The target is a YbaB/EbfC family DNA-binding protein from the Weeksellaceae, or possibly one domain of it. The starting minibinder lies across a helical surface formed by the two ends of the target's chain. All structures here are computed, and every change in binding is a prediction rather than a measurement.

Target: MLKNISTEKTILLRQKQEEIKRKLDQEFIIYNSGHISIRLSLLGNIIEISNPGSKGLIDIITIINEATTEARQLFDVKQAEMLQKELVNLI

Starting binder: MSDKEIEVEGKSLREKRQEKAKKYILTNLKLQMILLKQLMEDNPDKKEELEKAYKEVEKQVKEIEKAPYEEWPKKYSEATDYLLDIFEKYSS

Binder helix 1 runs along the target from E70 to I91, while helix 3 meets target T10, L13, R14 and Q17. Each step swaps binder residues in the incumbent, the best design so far.

The first step is I6V/K20E, at strand and helix 1 positions with no steady target contact. Predicted affinity is essentially unchanged. V6 grazes target Y31 and E20 rests on target V77, apparently adding little.

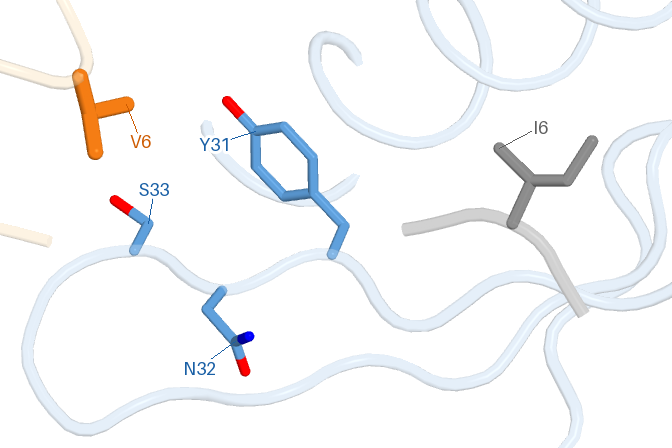
I6V near target Y31, N32 and S33, with the old binder overlaid on the new pose, the old side chain gray, the new one orange and the target blue. These views use one predicted model apiece and draw its polar contacts as dashes; the description keeps to bonds found in a majority of the models.

Y24R/L31F/Q38M alters helix 1, where Y24 packs against target A80, E81 and Q84, L31 meets target L87, and Q38 hydrogen-bonds to target K9. The variant ranks far lower. It has no reliable pose, so the damage cannot be traced to one swap.

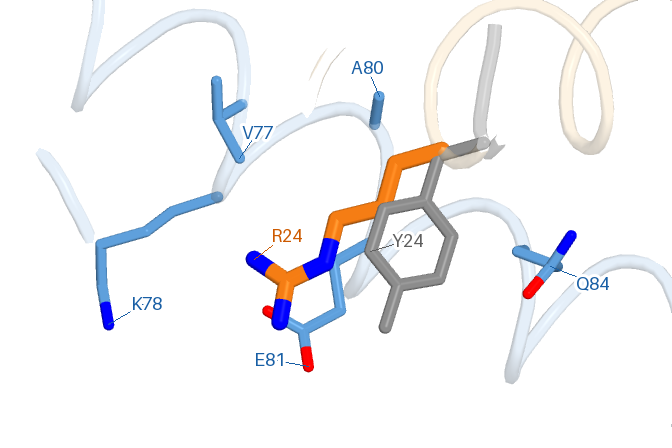
Y24R, overlaid on the earlier pose, beside target A80, E81 and Q84.

K4L/I6V/K23Q replaces residues that make no lasting contact with the target. The ranking holds level. The new side chains are just as unengaged, which probably explains the indifference.

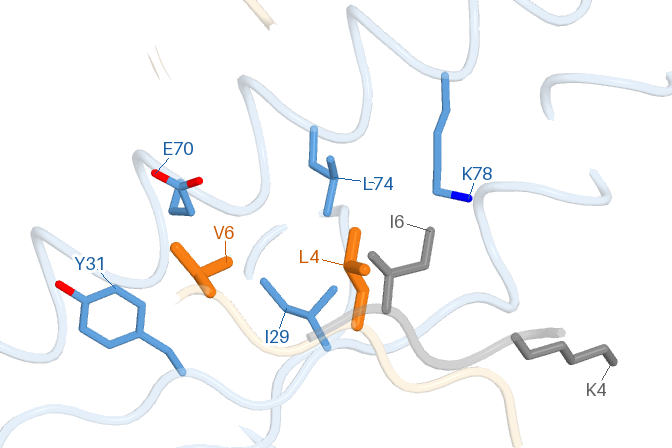
I6V and K4L with target I29, Y31 and L74, the old binder overlaid on the new pose.

Y24L/L31S/S92G returns to the side chains over target A80, E81, Q84 and L87, and changes a terminal serine that skims target M1. Predicted affinity hardly moves. L24 keeps A80 and E81, while S31 retains L87 and hydrogen-bonds to Q84, perhaps offsetting the packing lost around that glutamine.

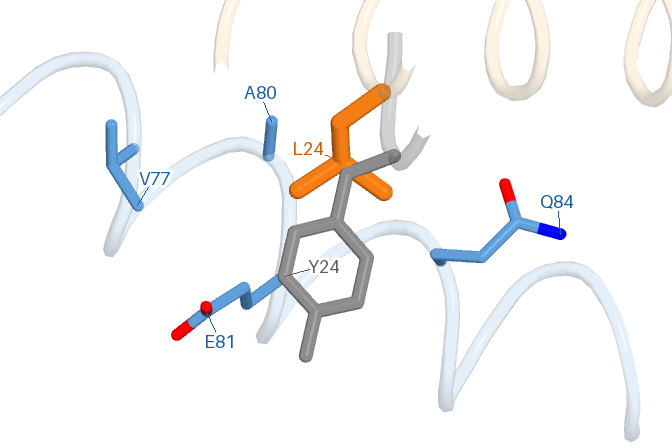
Y24L beside target A80, E81 and Q84.

In Y24M/I34L/L84F, the same tyrosine changes along with I34, which lies against target I91, and L84, against target Q17. This ranks about level with the incumbent. M24 covers target A80 and E81, L34 keeps I91, and F84 leans on target R14. Position 24 seems able to manage without a ring.

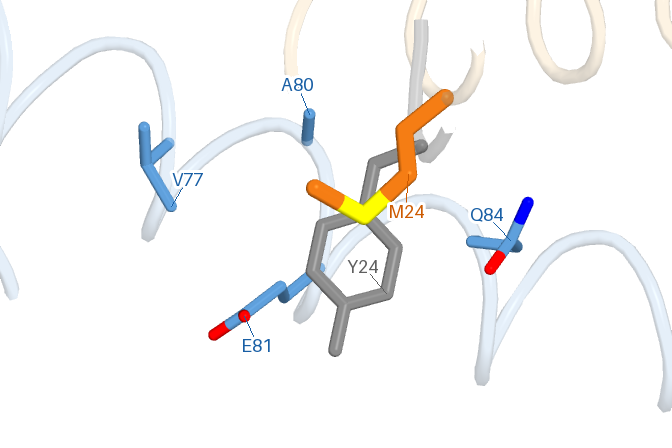
Y24M beside target A80, E81 and Q84.

K4A/F87M pairs a free loop lysine with the helix 3 phenylalanine on target T10 and L13. Predicted affinity rises, and this becomes the incumbent. M87 keeps T10, binder L84 reaches target L13, L35 turns toward target L90, and N28 gains a hydrogen bond to target Q84. A flexible methionine may let the helices settle better, though it is not tested alone.

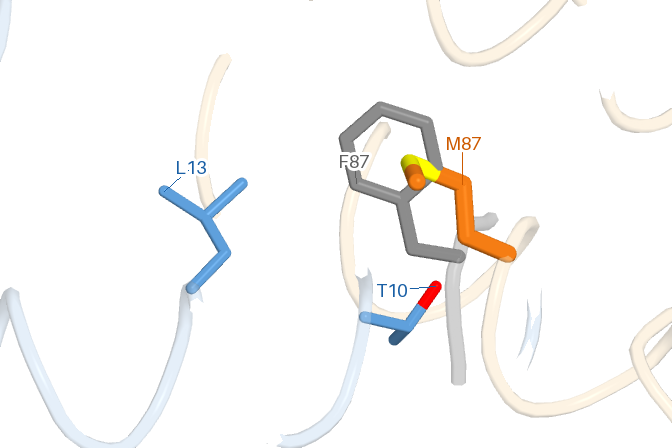
F87M with target T10 and L13.

L39E/L84Q removes the leucines that sit against target S6 and against target L13 and R14. The design ranks far lower and cannot be placed with confidence. Polar groups are costly to bury, a plausible explanation at either position.

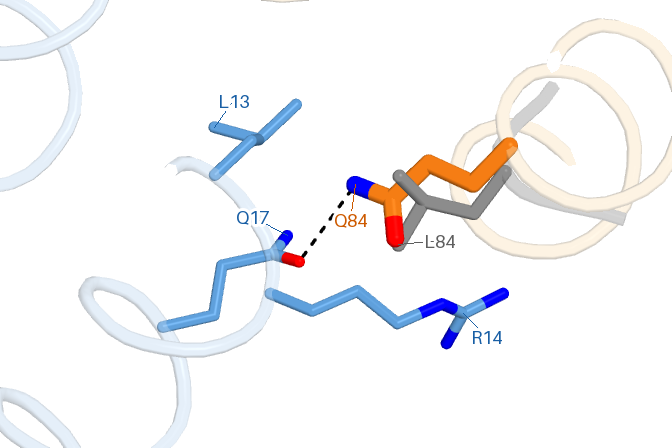
L84Q with target L13, R14 and Q17.

The next step is I25V/L35V/L84F. I25 brushes target A80, L35 packs against target L90 and I91, and L84 against target L13 and R14. Predicted affinity falls. F84 adds target Q17, but V35 no longer reaches L90, and the bond from N28 to target Q84 goes. Since L84F was tolerated in an earlier combination, the shorter valines are the likelier cause.

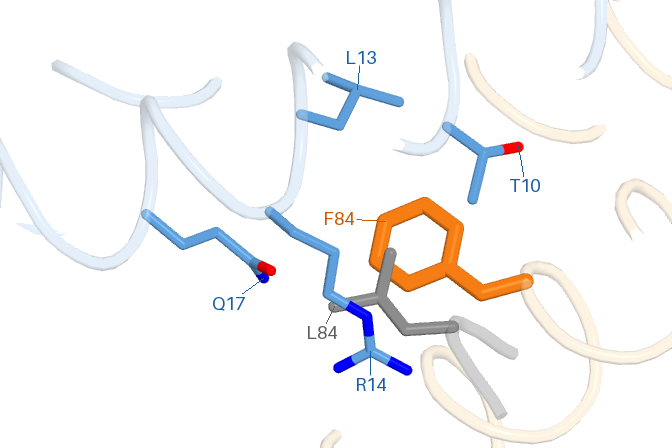
L84F with target L13, R14 and Q17.

I25N/T27N/L35F changes the same I25 and L35, together with T27, which rests on target Q84. It ranks far below the incumbent. F35 spreads over target K9, L87, L90 and I91, yet N27 scarcely reaches Q84 and N28 again loses its bond there. The ring may wedge the helices apart, or the asparagines, poor helix formers, may weaken helix 1.

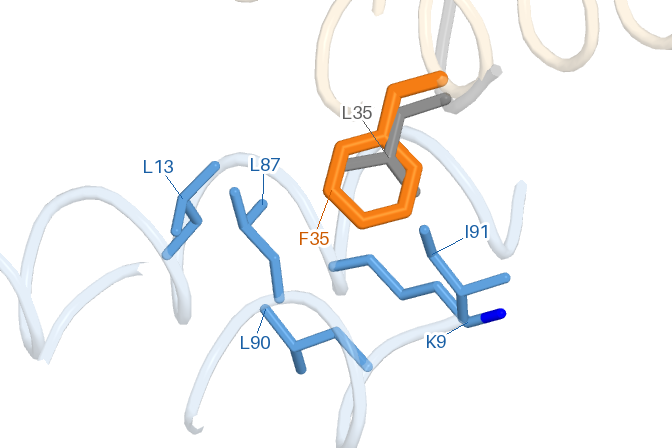
L35F among target K9, L87, L90 and I91.

With D3S/Y69A/L84M, a free aspartate and a tyrosine grazing target D76 change alongside the leucine on target L13 and R14. The variant ranks higher and takes over. S3 and A69 make no steady contact, while M84 extends to target T10. Binder R14 recovers its starting salt bridge with target E70, although D85 loses one with target R14. Methionine's reach may suit this patch, but the credit is shared.

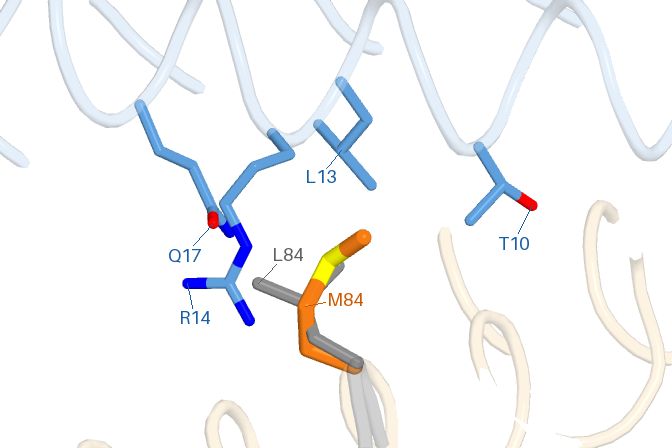
L84M with target T10, L13 and R14.

T27Y/N28L replaces the threonine on target Q84 and the asparagine that hydrogen-bonds to Q84 and the backbone of target A80. Predicted affinity falls steeply, and no dependable pose emerges. Leucine cannot make those side-chain bonds, and tyrosine may crowd the same spot.

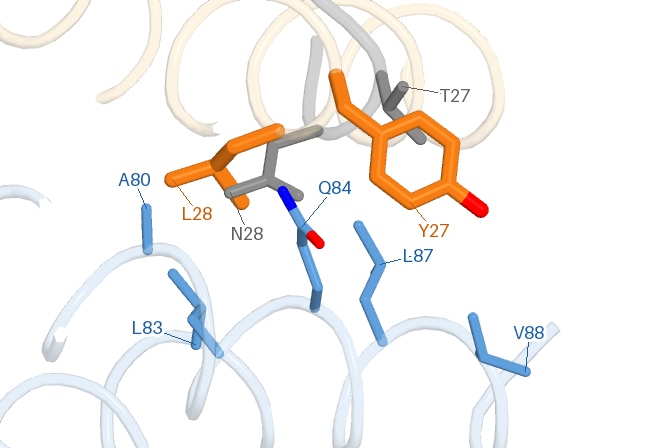
N28L and T27Y near target A80, Q84 and L87.

S77Q/S92Q changes a helix 3 serine with no steady contact and the terminal one that skims target T7. This ranks higher, so both swaps are kept. The contacts stay the same and do not explain the gain, though glutamine's greater preference for helices could help.

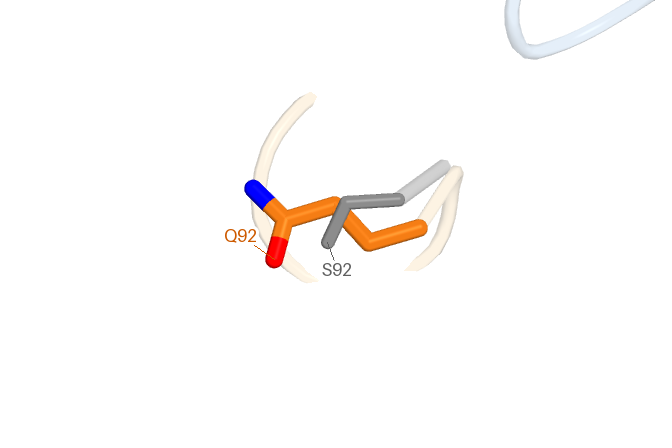
S92Q, with no target residue near enough to draw.

In R17Y/M84L/S91A, R17 forms a salt bridge with target E70, M84 covers target T10, L13 and R14, and S91 holds target T7 through packing and a backbone hydrogen bond. The ranking drops sharply. Y17 packs against target L74 and V77, L84 loses T10, and A91 lacks the bond to T7. The new packing seems a poor trade for the charge pair, though any of these losses could matter.

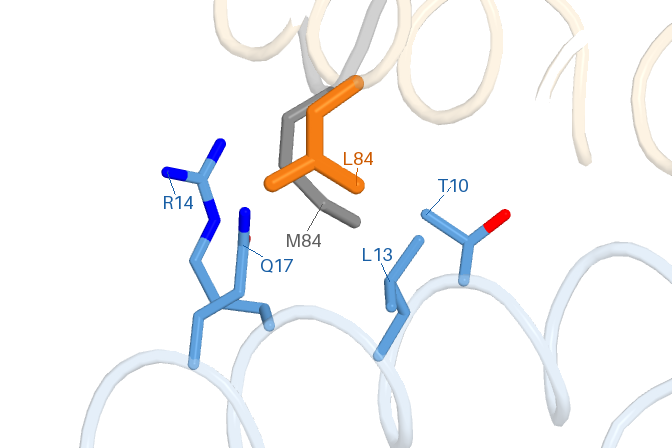
M84L with target T10, L13 and R14.

Y24K/N28F/S91A takes away the tyrosine now hydrogen-bonded to target E81, the asparagine bonded to target A80 and Q84, and the serine on target T7. Predicted affinity falls. K24 forms a salt bridge with E81 and F28 packs broadly, but the pose shifts and binder L31 leaves target L87. A ring in place of the small polar anchor may be what displaces the helix.

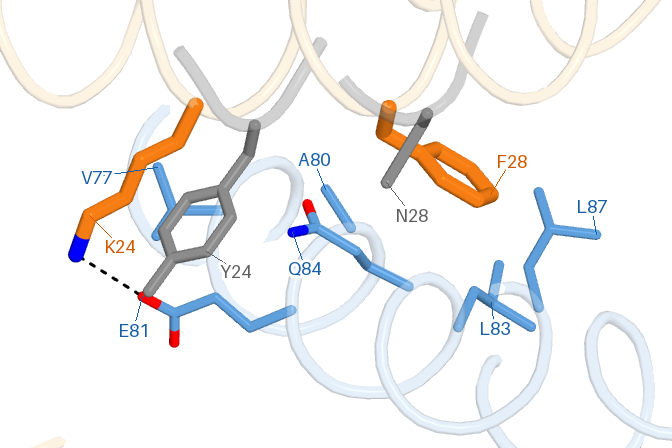
N28F and Y24K with target A80, E81, Q84 and L87.

L35V/D81E shortens the leucine on target L90 and I91 and lengthens an aspartate with no steady contact. The result ranks far lower, without a trustworthy pose. Both variants carrying V35 have lost ground, which suggests that valine is too short here.

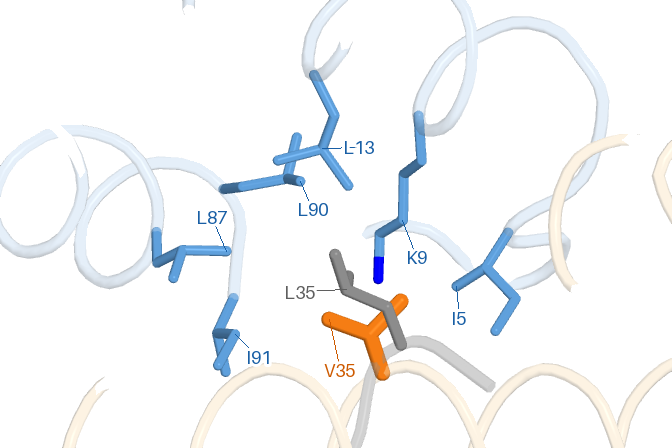
L35V near target L87, L90 and I91.

Q38H/P73H/Y76F changes the glutamine bonded to target K9, the proline against target D76, and a tyrosine just touching target L83. Predicted affinity rises, giving a new incumbent. H38 lies on target I91. H73 packs against target R72, F75 and D76 and hydrogen-bonds to D76, while F76 covers D76 and target A80. Helix 3 now grips the target's long helix more fully, which probably outweighs the contacts that Y24 gives up.

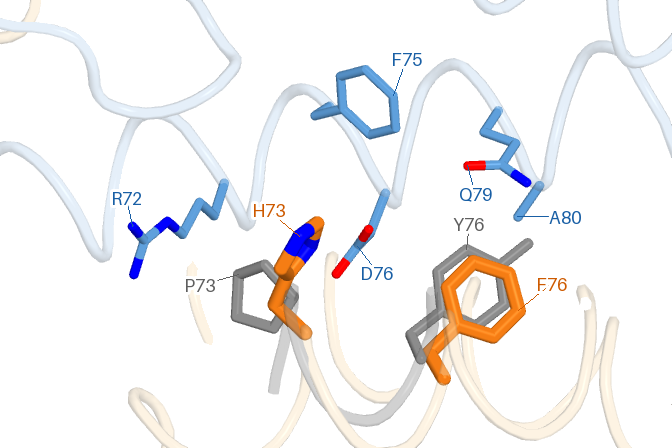
P73H and Y76F with target R72, F75, D76 and A80, the old binder overlaid on the new pose.

S2N/I6G/D42Q alters a free serine, the isoleucine whose backbone now pairs with target F28 and I30, and the aspartate hydrogen-bonded to target N4. The ranking is much the same. G6 loses its pairing and Q42 only brushes target K3 and N4, so these contacts appear dispensable, or are offset by M87 reaching target I5.

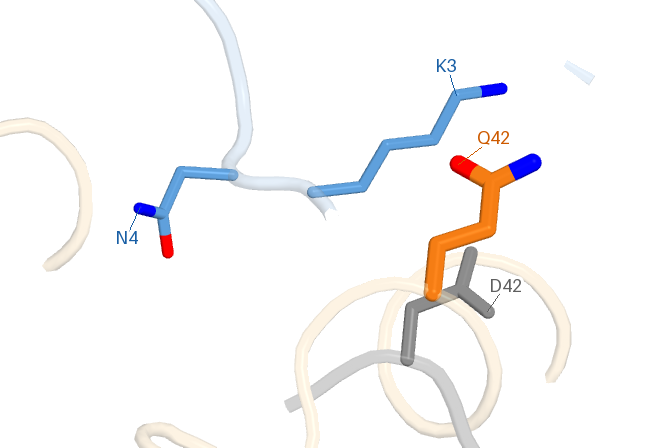
D42Q beside target K3 and N4.

The best design overall is the one produced by Q38H/P73H/Y76F, which also carries K4A/F87M, D3S/Y69A/L84M and S77Q/S92Q. It ranks far higher than the start and has a confident predicted interface, including backbone pairing between its first strand and the target's strand at F28 to N32.

Best design: MSSAEIEVEGKSLREKRQEKAKKYILTNLKLQMILLKHLMEDNPDKKEELEKAYKEVEKQVKEIEKAPAEEWHKKFQEATDYLMDIMEKYSQ

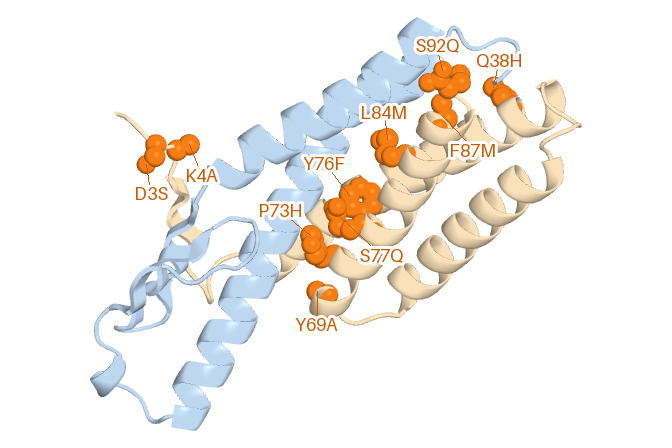
The whole complex, with the target pale blue, the binder pale orange and the side chains that differ from the start as orange spheres.

Since the swaps came in groups, the lessons for single positions are inferences. The predictions favor nonpolar side chains on the target's two greasy patches: leucine at binder position 35, flanked by L31, I34 and H38, for target L87, L90 and I91, and methionines at 84 and 87 around target T10 and L13. Between the patches they favor a small hydrogen-bonding asparagine at 28 for the target A80 backbone, arginine at 17 for target E70, and histidine at 73 with phenylalanine at 76 around target D76. Position 24 accepts tyrosine, leucine or methionine, and serine is the safer choice at 91. The combinations to avoid are those that put a positive charge at 24, a large hydrophobe at 28, valine or phenylalanine at 35, or polar groups at 39 and 84.